The target was the cyanophage baseplate Pam3 plug gp18 domain-containing protein from Entomobacter blattae, possibly a single domain of it.

Target sequence: MTSLVINLSVLSHQSVQVSLGGQNVRLVIDTKQGAGTFMDIYKDGGPVILGMQCRNRTPLVQLAYLGFVGDLAFYDMQGAEDPDYTGFGHRFILVWDSEALLQ

Starting nanobody, numbered sequentially along the chain: EVQLLESGGGLVQPGGSLRLSCAASGRTSSIVAMAWFRQAPGKERELVSEIYISGLTNYADSVKGRFTISRDNSKNTLYLQMNSLKPEDTAVYYCNARVMSRGNVYNYWGQGTLVTVSS

Backbone model:
């Protein structure tokens, strides 16, 4: 079982390329004021999920995309709020867990 | 699991400087924050300084302006630069790592390194 913390910049829009369990993953994270934080996830250039709203402690991909190993979720380390870009990397932590489907 | 090993403690005169190091090993990719705590004899362990993966830092009021926390992610090593040391800084200094795993936060601790500030 492996957990990886994905470091994000304090930016309302960003794209991050990261290797997750041997998968070449691109994350596009867009925070829309008043509406929340949204993510597009690509694996090897193809879409896995698009426009998913990021919620606290909520896996993003789940079982809907069987070709994706593990899952991603944000965690609020100071409360129970959904992620906001001003807290990336110290309050709202993005984590990939290789065995997230087992929960 | 994360293992932490502190070094750099010693005896120093008031006004002197020391640099503490903490080498982290094991599952370090899930560390979200690292910190220095200290415990003087007969007192409770207190937070000295912390650094998050974002680079955000916090300091106890008693050390602001004198201590600087930093982290070298390529070496998984935490540092504490301690300047203008005072006798009240005498304590065992502990490295702490906060690790996120499966939605839970775990704290890991080193064995500590003794800092003595005395003339």
């Amino acid at each position: 079982m492996t957990s990886l913390v994905i470091n994000l910049s304090v930016l309302s829009h960003q794209s991050v390329q990261v290797s997750l369990g041997g998968q070449n993953v691109r994350l596009v994270i867009d925070t829309k004021q008043g509406a929340g934080t949204f993510m597009d996830i690509y694996k090897d250039g193809g879409p896995v999920i698009l426009g998913m709203q990021c919620r606290n402690r909520t896996p993003l991909v789940q079982l809907a995309y069987l070709g994706f190993v593990g899952d991603l979720a944000f965690y609020d380390m100071q409360g129970a709020e959904d992620p906001d870009y001003t807290g990336f990397g110290h309050r709202f932590i993005l984590v990939w867990d290789s065995e997230a489907l087992l929960q | 699991e994360v293992q932490l090993l502190e070094s750099g403690g010693g005896l120093v005169q008031p006004g002197g400087s020391l640099r503490l190091s903490c080498a982290a090993s094991g599952r370090t990719s899930s560390i979200v924050a690292m910190a220095w705590f200290r415990q003087a004899p007969g007192k409770e362990r207190e937070l000295v300084s912390e650094i998050y993966i974002s680079g955000l830092t916090n300091y106890a009021d008693s050390v602001k302006g004198r201590f600087t926390i930093s982290r070298d992610n390529s070496k998984n090593t935490l540092y504490l630069q301690m300047n203008s040391l005072k006798p009240e800084d005498t304590a065992v200094y502990y490295c702490n790592a906060r690790v996120m795993s499966r939605g839970n936060v775990y704290n890991y601790w080193g064995q500590g390194t003794l800092v003595t500030v005395s003339s």

All structures and outcomes reflect a prediction model's reading of the interface rather than laboratory measurements.

## Variant 1: position 30

Swapping S to Y at position 30 in CDR1 made predicted affinity much lower than for the starting design, the initial reference. The serine had only grazed target strand residues S3 and V5. The variant could not be placed reliably, perhaps because a ring did not fit beside that strand.

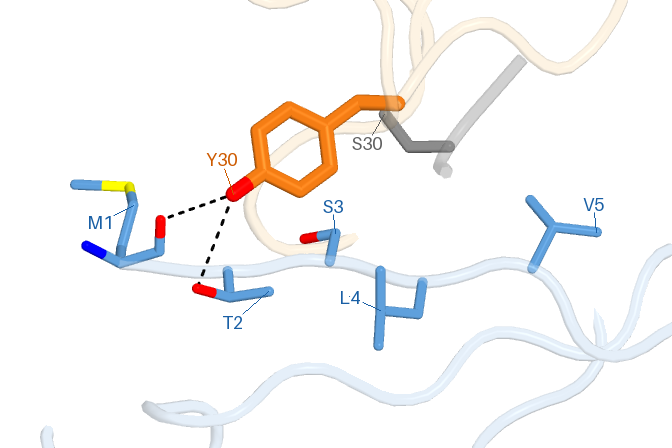
S to Y at position 30 near target S3 and V5, with the old side chain gray, the new one orange and target residues blue. Only one of the repeated predictions is pictured each time, with dashes for its possible hydrogen bonds; only those that persist from model to model count as bonds in the text.

## Variant 2: position 54

S to L at position 54 in CDR2 was predicted to be highly deleterious. The serine had rested against target G89, hydrogen-bonding to it backbone to backbone and also to target H90. No dependable binding geometry emerged, suggesting that leucine crowded this close approach.

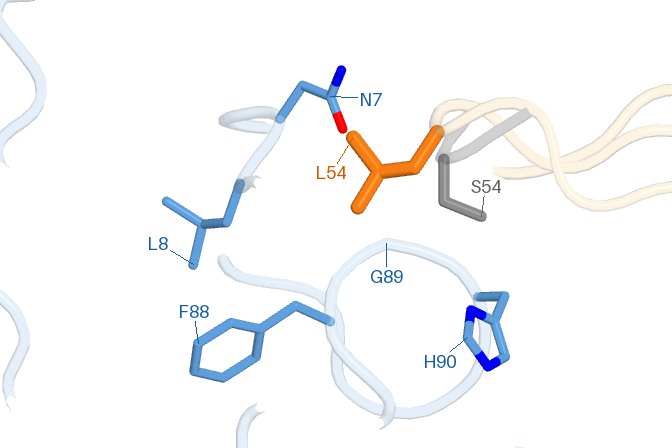
S to L at position 54, overlaid on the earlier pose, near target G89 and H90.

## Variant 3: position 54

With S to G at position 54, predicted affinity rose. Glycine gave up the serine's packing and its bond to target H90 but kept the backbone bond to target G89, while binder R27 gained a hydrogen bond to the target M1 backbone. Close backbone pairing apparently mattered more than a side chain. This variant became the reference.

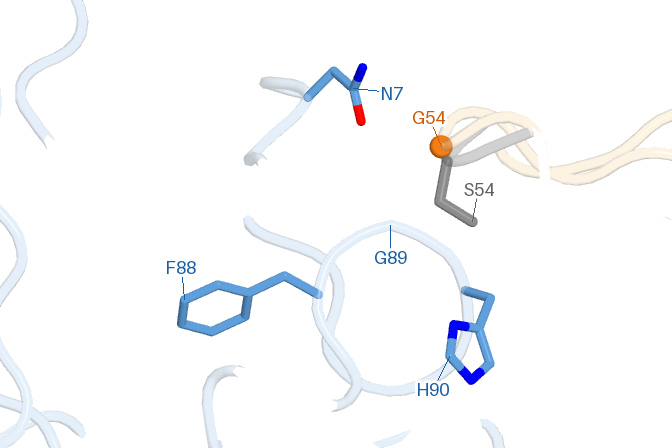
S to G at position 54 beside target G89 and H90.

## Variant 4: positions 53 and 56

Combining I to T at position 53 with L to F at position 56 weakened the modelled interaction. Isoleucine had packed against target V5, N7 and G89, whereas threonine retained V5 and hydrogen-bonded to N7. Phenylalanine kept leucine's contact with target H90 and added V10, but binder V32 lost target V5. Poorer packing around V5 may have outweighed the gains.

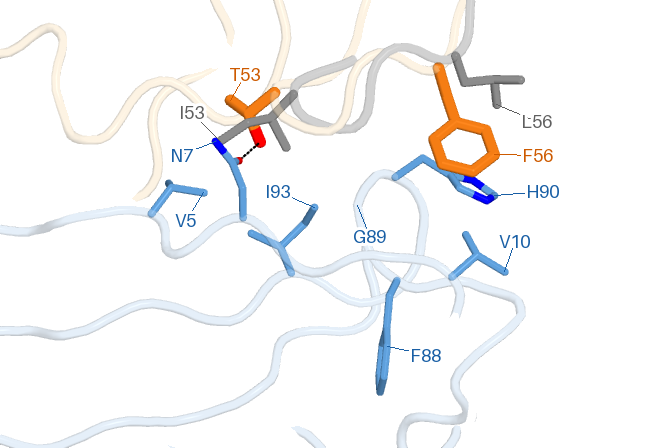
I to T at position 53 and L to F at position 56, with target V5, N7, V10 and H90.

## Variant 5: positions 56 and 102

L to D at position 56, together with R to F at position 102 in CDR3, raised predicted affinity sharply. Aspartate replaced packing on target H90 with a hydrogen bond. Arginine had contacted target M1 and formed a salt bridge with E99; phenylalanine lay against M1, T2, D97 and E99, its backbone bonding to D97. Binder S101 gained a hydrogen bond to target S3, while binder V105 lost target M77. Either swap could have helped, and both entered the reference.

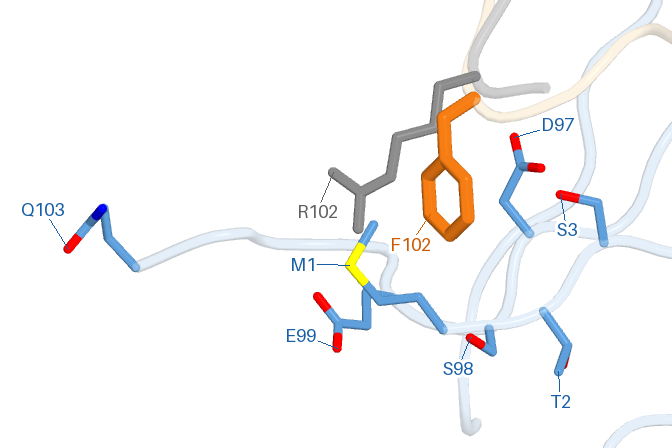
R to F at position 102 among target M1, T2, D97 and E99.

## Variant 6: position 27

Predicted affinity fell steeply with R to S at position 27 in CDR1. Arginine had lightly touched target M1 and T2, and the shorter serine made no consistent contact. Reach toward the target's N-terminus may matter, although such faint contacts hardly explain so large an effect.

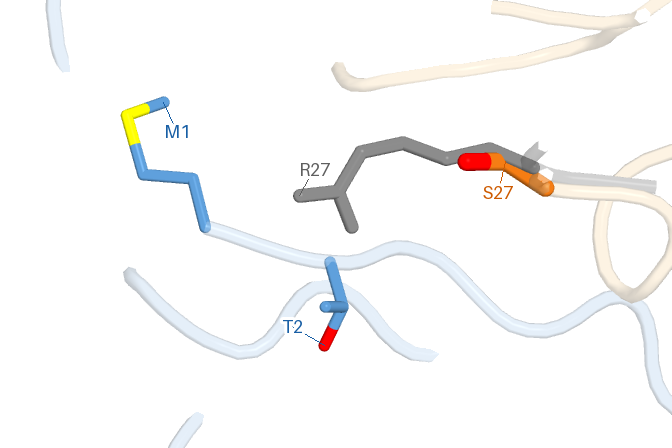
R to S at position 27 near target M1 and T2.

## Variant 7: positions 54 and 102

G to S at position 54 plus F to Y at position 102 was predicted to be very damaging. Serine kept the backbone pairing with target G89 and added packing and another bond there. Tyrosine exchanged target T2 for L101 and added hydrogen bonds to S98 and E99, and binder I53 bonded to target N7. These gains do not explain the decline, though undoing the earlier glycine swap may have contributed.

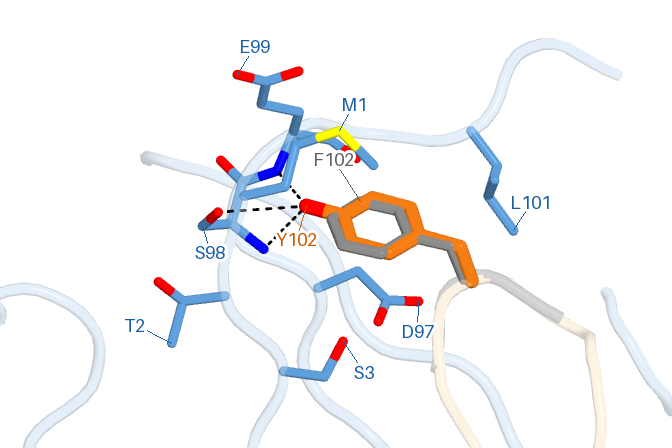
F to Y at position 102 with target M1, D97, S98, E99 and L101.

## Variant 8: positions 32 and 52

The modelled interaction became far weaker with V to I at position 32 and Y to F at position 52. Valine had packed against target V5 and I93, and tyrosine against target H90. Both swaps were conservative, yet the complex was too uncertain to suggest a cause.

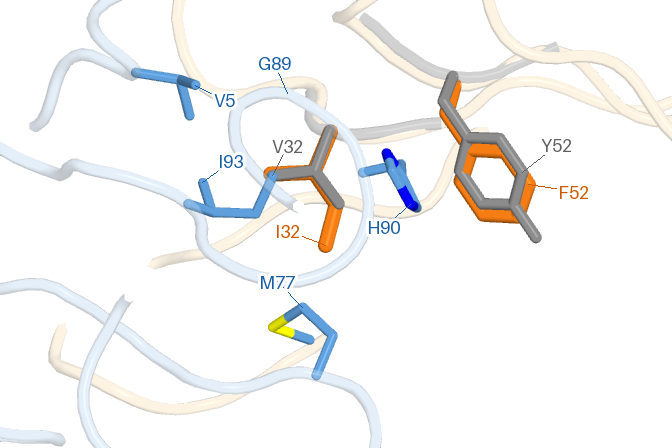
V to I at position 32 and Y to F at position 52, near target V5, H90 and I93.

## Variant 9: positions 30 and 103

Pairing S to N at position 30 with G to A at position 103 greatly lowered predicted affinity. Serine had packed against target S3, and the glycine backbone had hydrogen-bonded to target R57. No reliable arrangement was found; added bulk at either site may have interfered.

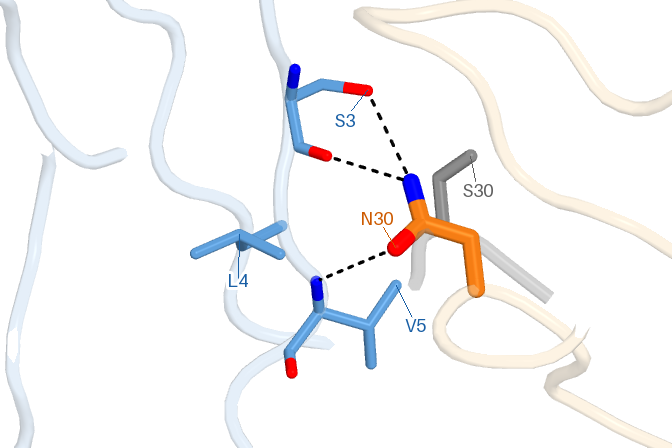
S to N at position 30 beside target S3, L4 and V5.

## Variant 10: positions 98 and 101

R to A at position 98 and S to A at position 101 were together predicted to be strongly deleterious. Arginine had only brushed target M77, while serine had hydrogen-bonded to target S3. The variant's placement was uncertain. Losing the serine hydroxyl was a plausible cause, as was losing support for CDR3 from the arginine.

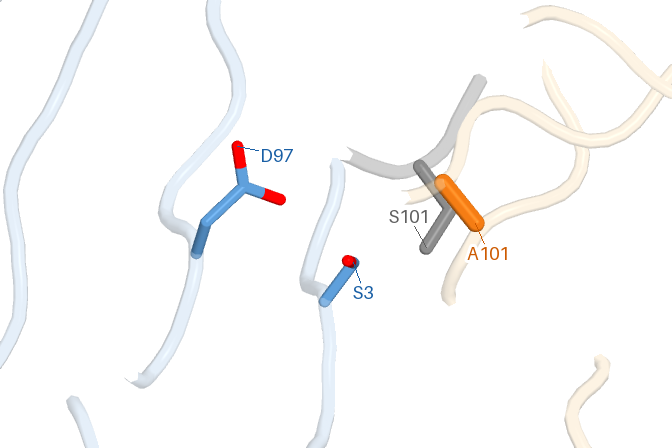
S to A at position 101, overlaid on the earlier pose, near target S3 and D97.

## Variant 11: position 32

V to W at position 32 was predicted to be advantageous. Tryptophan kept valine's contacts with target V5 and I93 and also reached M77, although binder F102 lost target T2. The broad indole ring probably covered this hydrophobic patch more fully. The swap was carried into the reference.

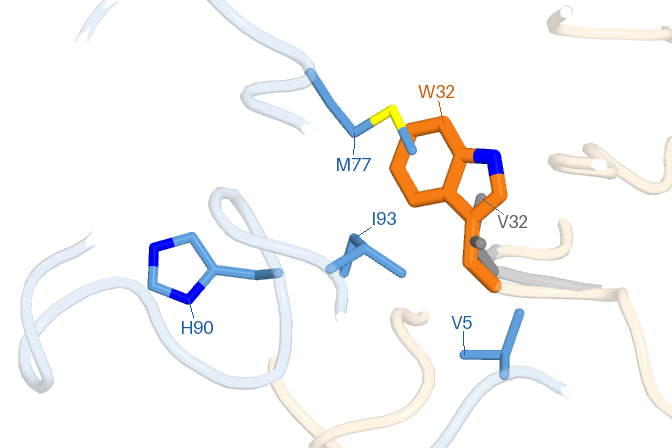
V to W at position 32 against target V5, M77 and I93.

## Variant 12: positions 30 and 53

After S to T at position 30 and I to F at position 53, predicted affinity was far lower. Threonine packed against target S3 as serine had. Phenylalanine lost isoleucine's packing on target V5, N7 and G89, making only a backbone bond to N7. That loss was the likelier cause, though the swaps were not tested separately.

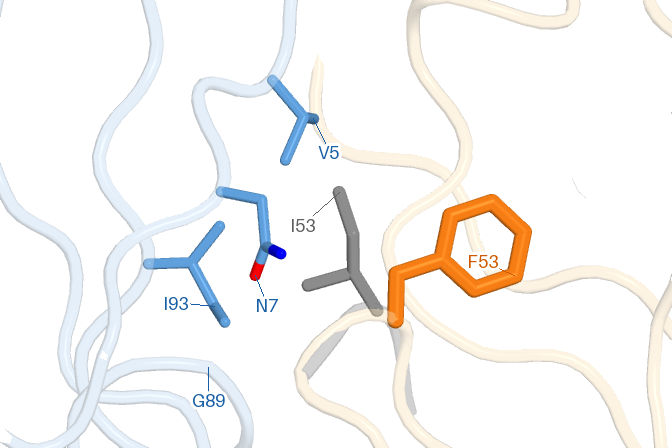
I to F at position 53 near target V5, N7 and G89.

## Variant 13: position 102

Reverting F to R at position 102 weakened the modelled interaction. Arginine kept the packing on target M1 and D97 and the backbone bond to D97, but met E99 through a salt bridge instead of packing. The ring's surface seemed more valuable than charge pairing, suggesting that phenylalanine contributed to the gain in variant 5.

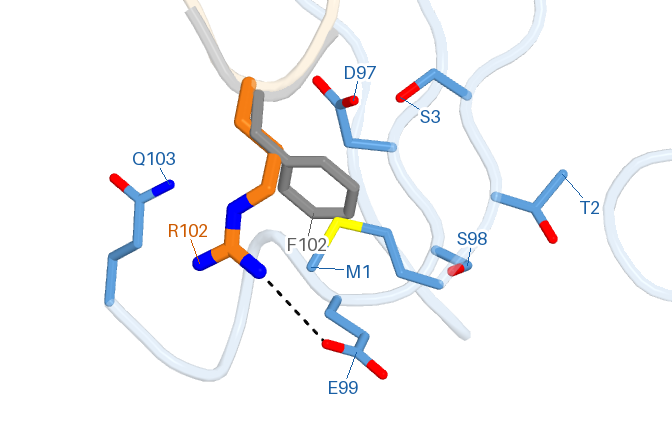
F to R at position 102 with target M1, D97 and E99.

## Variant 14: position 102

For F to Q at position 102, predicted affinity dropped heavily. Glutamine held none of the contacts with target M1, D97 and E99, the binder shifted, and binder R27 lost its bond to target M1. Lacking both a ring and a positive charge, glutamine apparently could not anchor the loop.

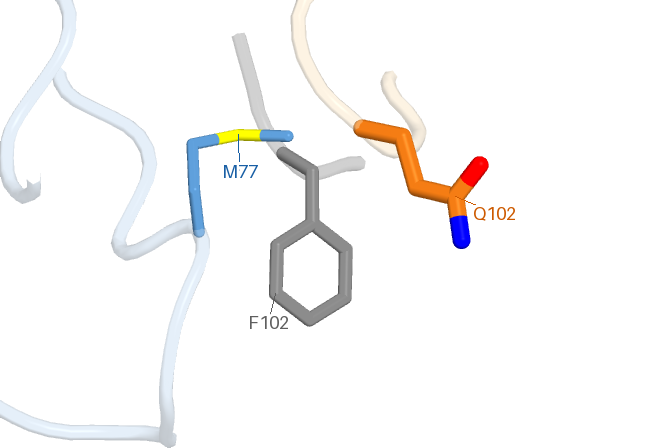
F to Q at position 102, with the old binder overlaid on the new pose and target M77 drawn.

## Variant 15: position 53

I to R at position 53 was predicted to be severely damaging. Isoleucine had nestled among target V5, N7 and G89, whereas the variant had no well-defined position on the target. A long, charged side chain probably suited this compact, uncharged site poorly.

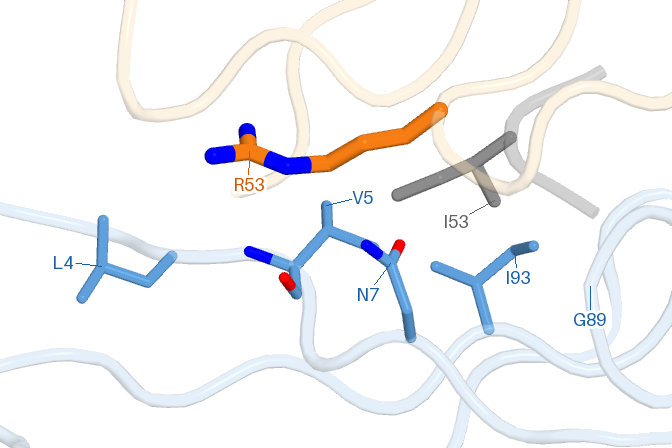
I to R at position 53 near target V5, N7 and G89.

## Variant 16: positions 31 and 53

I to L at position 31 with I to D at position 53 left the modelled interaction much weaker. Binder I31 had only skimmed target V5, while binder I53 had packed against V5, N7 and G89. No trustworthy complex resulted. Placing a charge against valine may have been costly, but the leucine's share remained unknown.

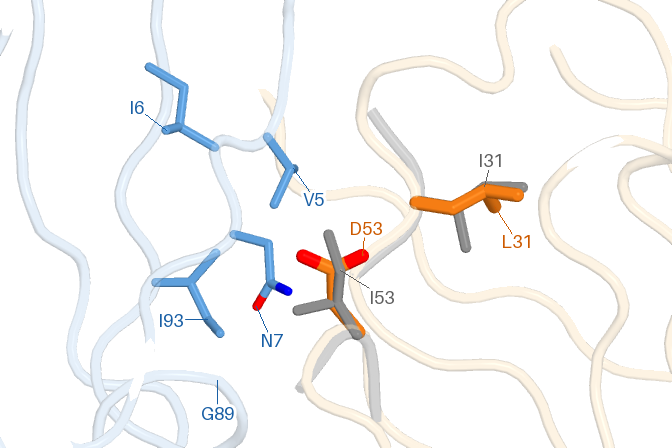
I to L at position 31 and I to D at position 53, overlaid on the earlier pose, near target V5, N7 and G89.

## Variant 17: positions 31 and 52

Predicted affinity fell substantially with I to S at position 31 and Y to A at position 52. Serine traded a faint contact with target V5 for a hydrogen bond to S3, and alanine lost tyrosine's packing on target H90. The binder moved: its R27 left target M1 for D97, E99 and L101, and its S29 lost target L4 and the backbone bond to V5. The new contacts apparently did not compensate.

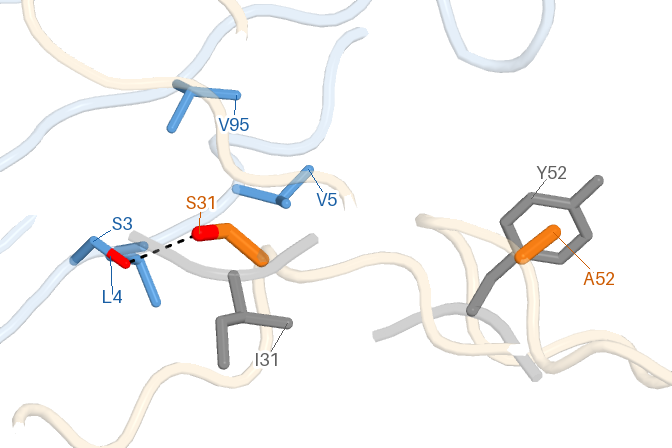
I to S at position 31 and Y to A at position 52, with the old binder overlaid on the new pose, near target S3, L4 and V5.

## Variant 18: positions 101 and 103

S to T at position 101 and G to L at position 103 jointly made predicted affinity much lower. Threonine touched target S3 without serine's hydrogen bond, and leucine lost glycine's backbone bond to target R57. Binder F102 moved from target M1, D97 and E99 to P59, D71 and L72, suggesting that the added bulk redirected CDR3.

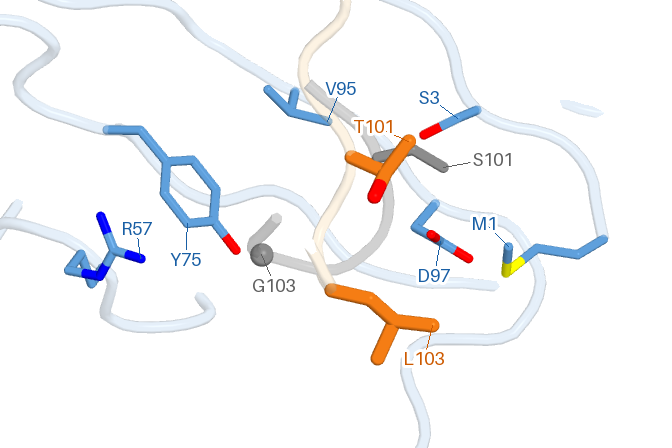
S to T at position 101 and G to L at position 103, with target S3, R57 and D97.

## Variant 19: position 30

S to F at position 30 was predicted to be highly deleterious. Serine had packed against target S3, and the variant, like the earlier tyrosine one, could not be placed reliably. Ring size, rather than a hydroxyl, was thus the likely obstacle.

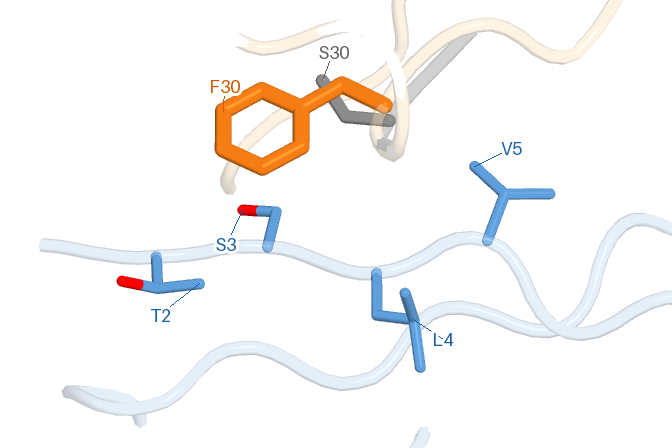
S to F at position 30 beside target S3, L4 and V5.

## Final design

Variant 11 was the best overall, with a confidently modelled interface and much higher predicted affinity than the start. It carried V to W at position 32, S to G at position 54, L to D at position 56 and R to F at position 102.

Final sequence: EVQLLESGGGLVQPGGSLRLSCAASGRTSSIWAMAWFRQAPGKERELVSEIYIGGDTNYADSVKGRFTISRDNSKNTLYLQMNSLKPEDTAVYYCNARVMSFGNVYNYWGQGTLVTVSS

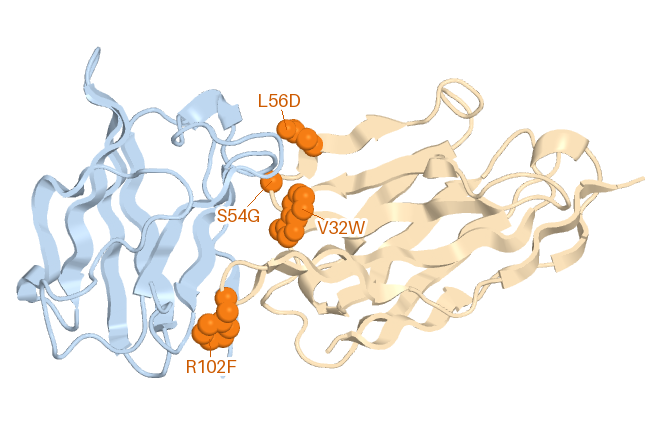
The final complex, with the target pale blue, the binder pale orange and side chains that differ from the start as orange spheres.

The predictions favored hydrophobic cover for the target's strands: binder W32 on target V5, M77 and I93, binder I53 on V5, N7 and G89, and binder M100, never varied, on Y75, M77 and V95. At position 102 they preferred phenylalanine against target M1, D97 and E99 to arginine or glutamine.

Small binder residues suited the close approaches, with S29 and S30 along target S3 to V5, G54 at target G89, S101 at target S3 and G103 at target R57. Long binder R27 reached the target's N-terminus, and binder Y52 and D56 engaged target H90. Evidence for positions 52, 56, 101 and 103 came only from paired swaps, and S29 was untested.

The predictions argued against rings at position 30, a side chain at 54, charge at 53 and a short residue at 27. Extra hydrogen bonds alone did not ensure higher predicted affinity.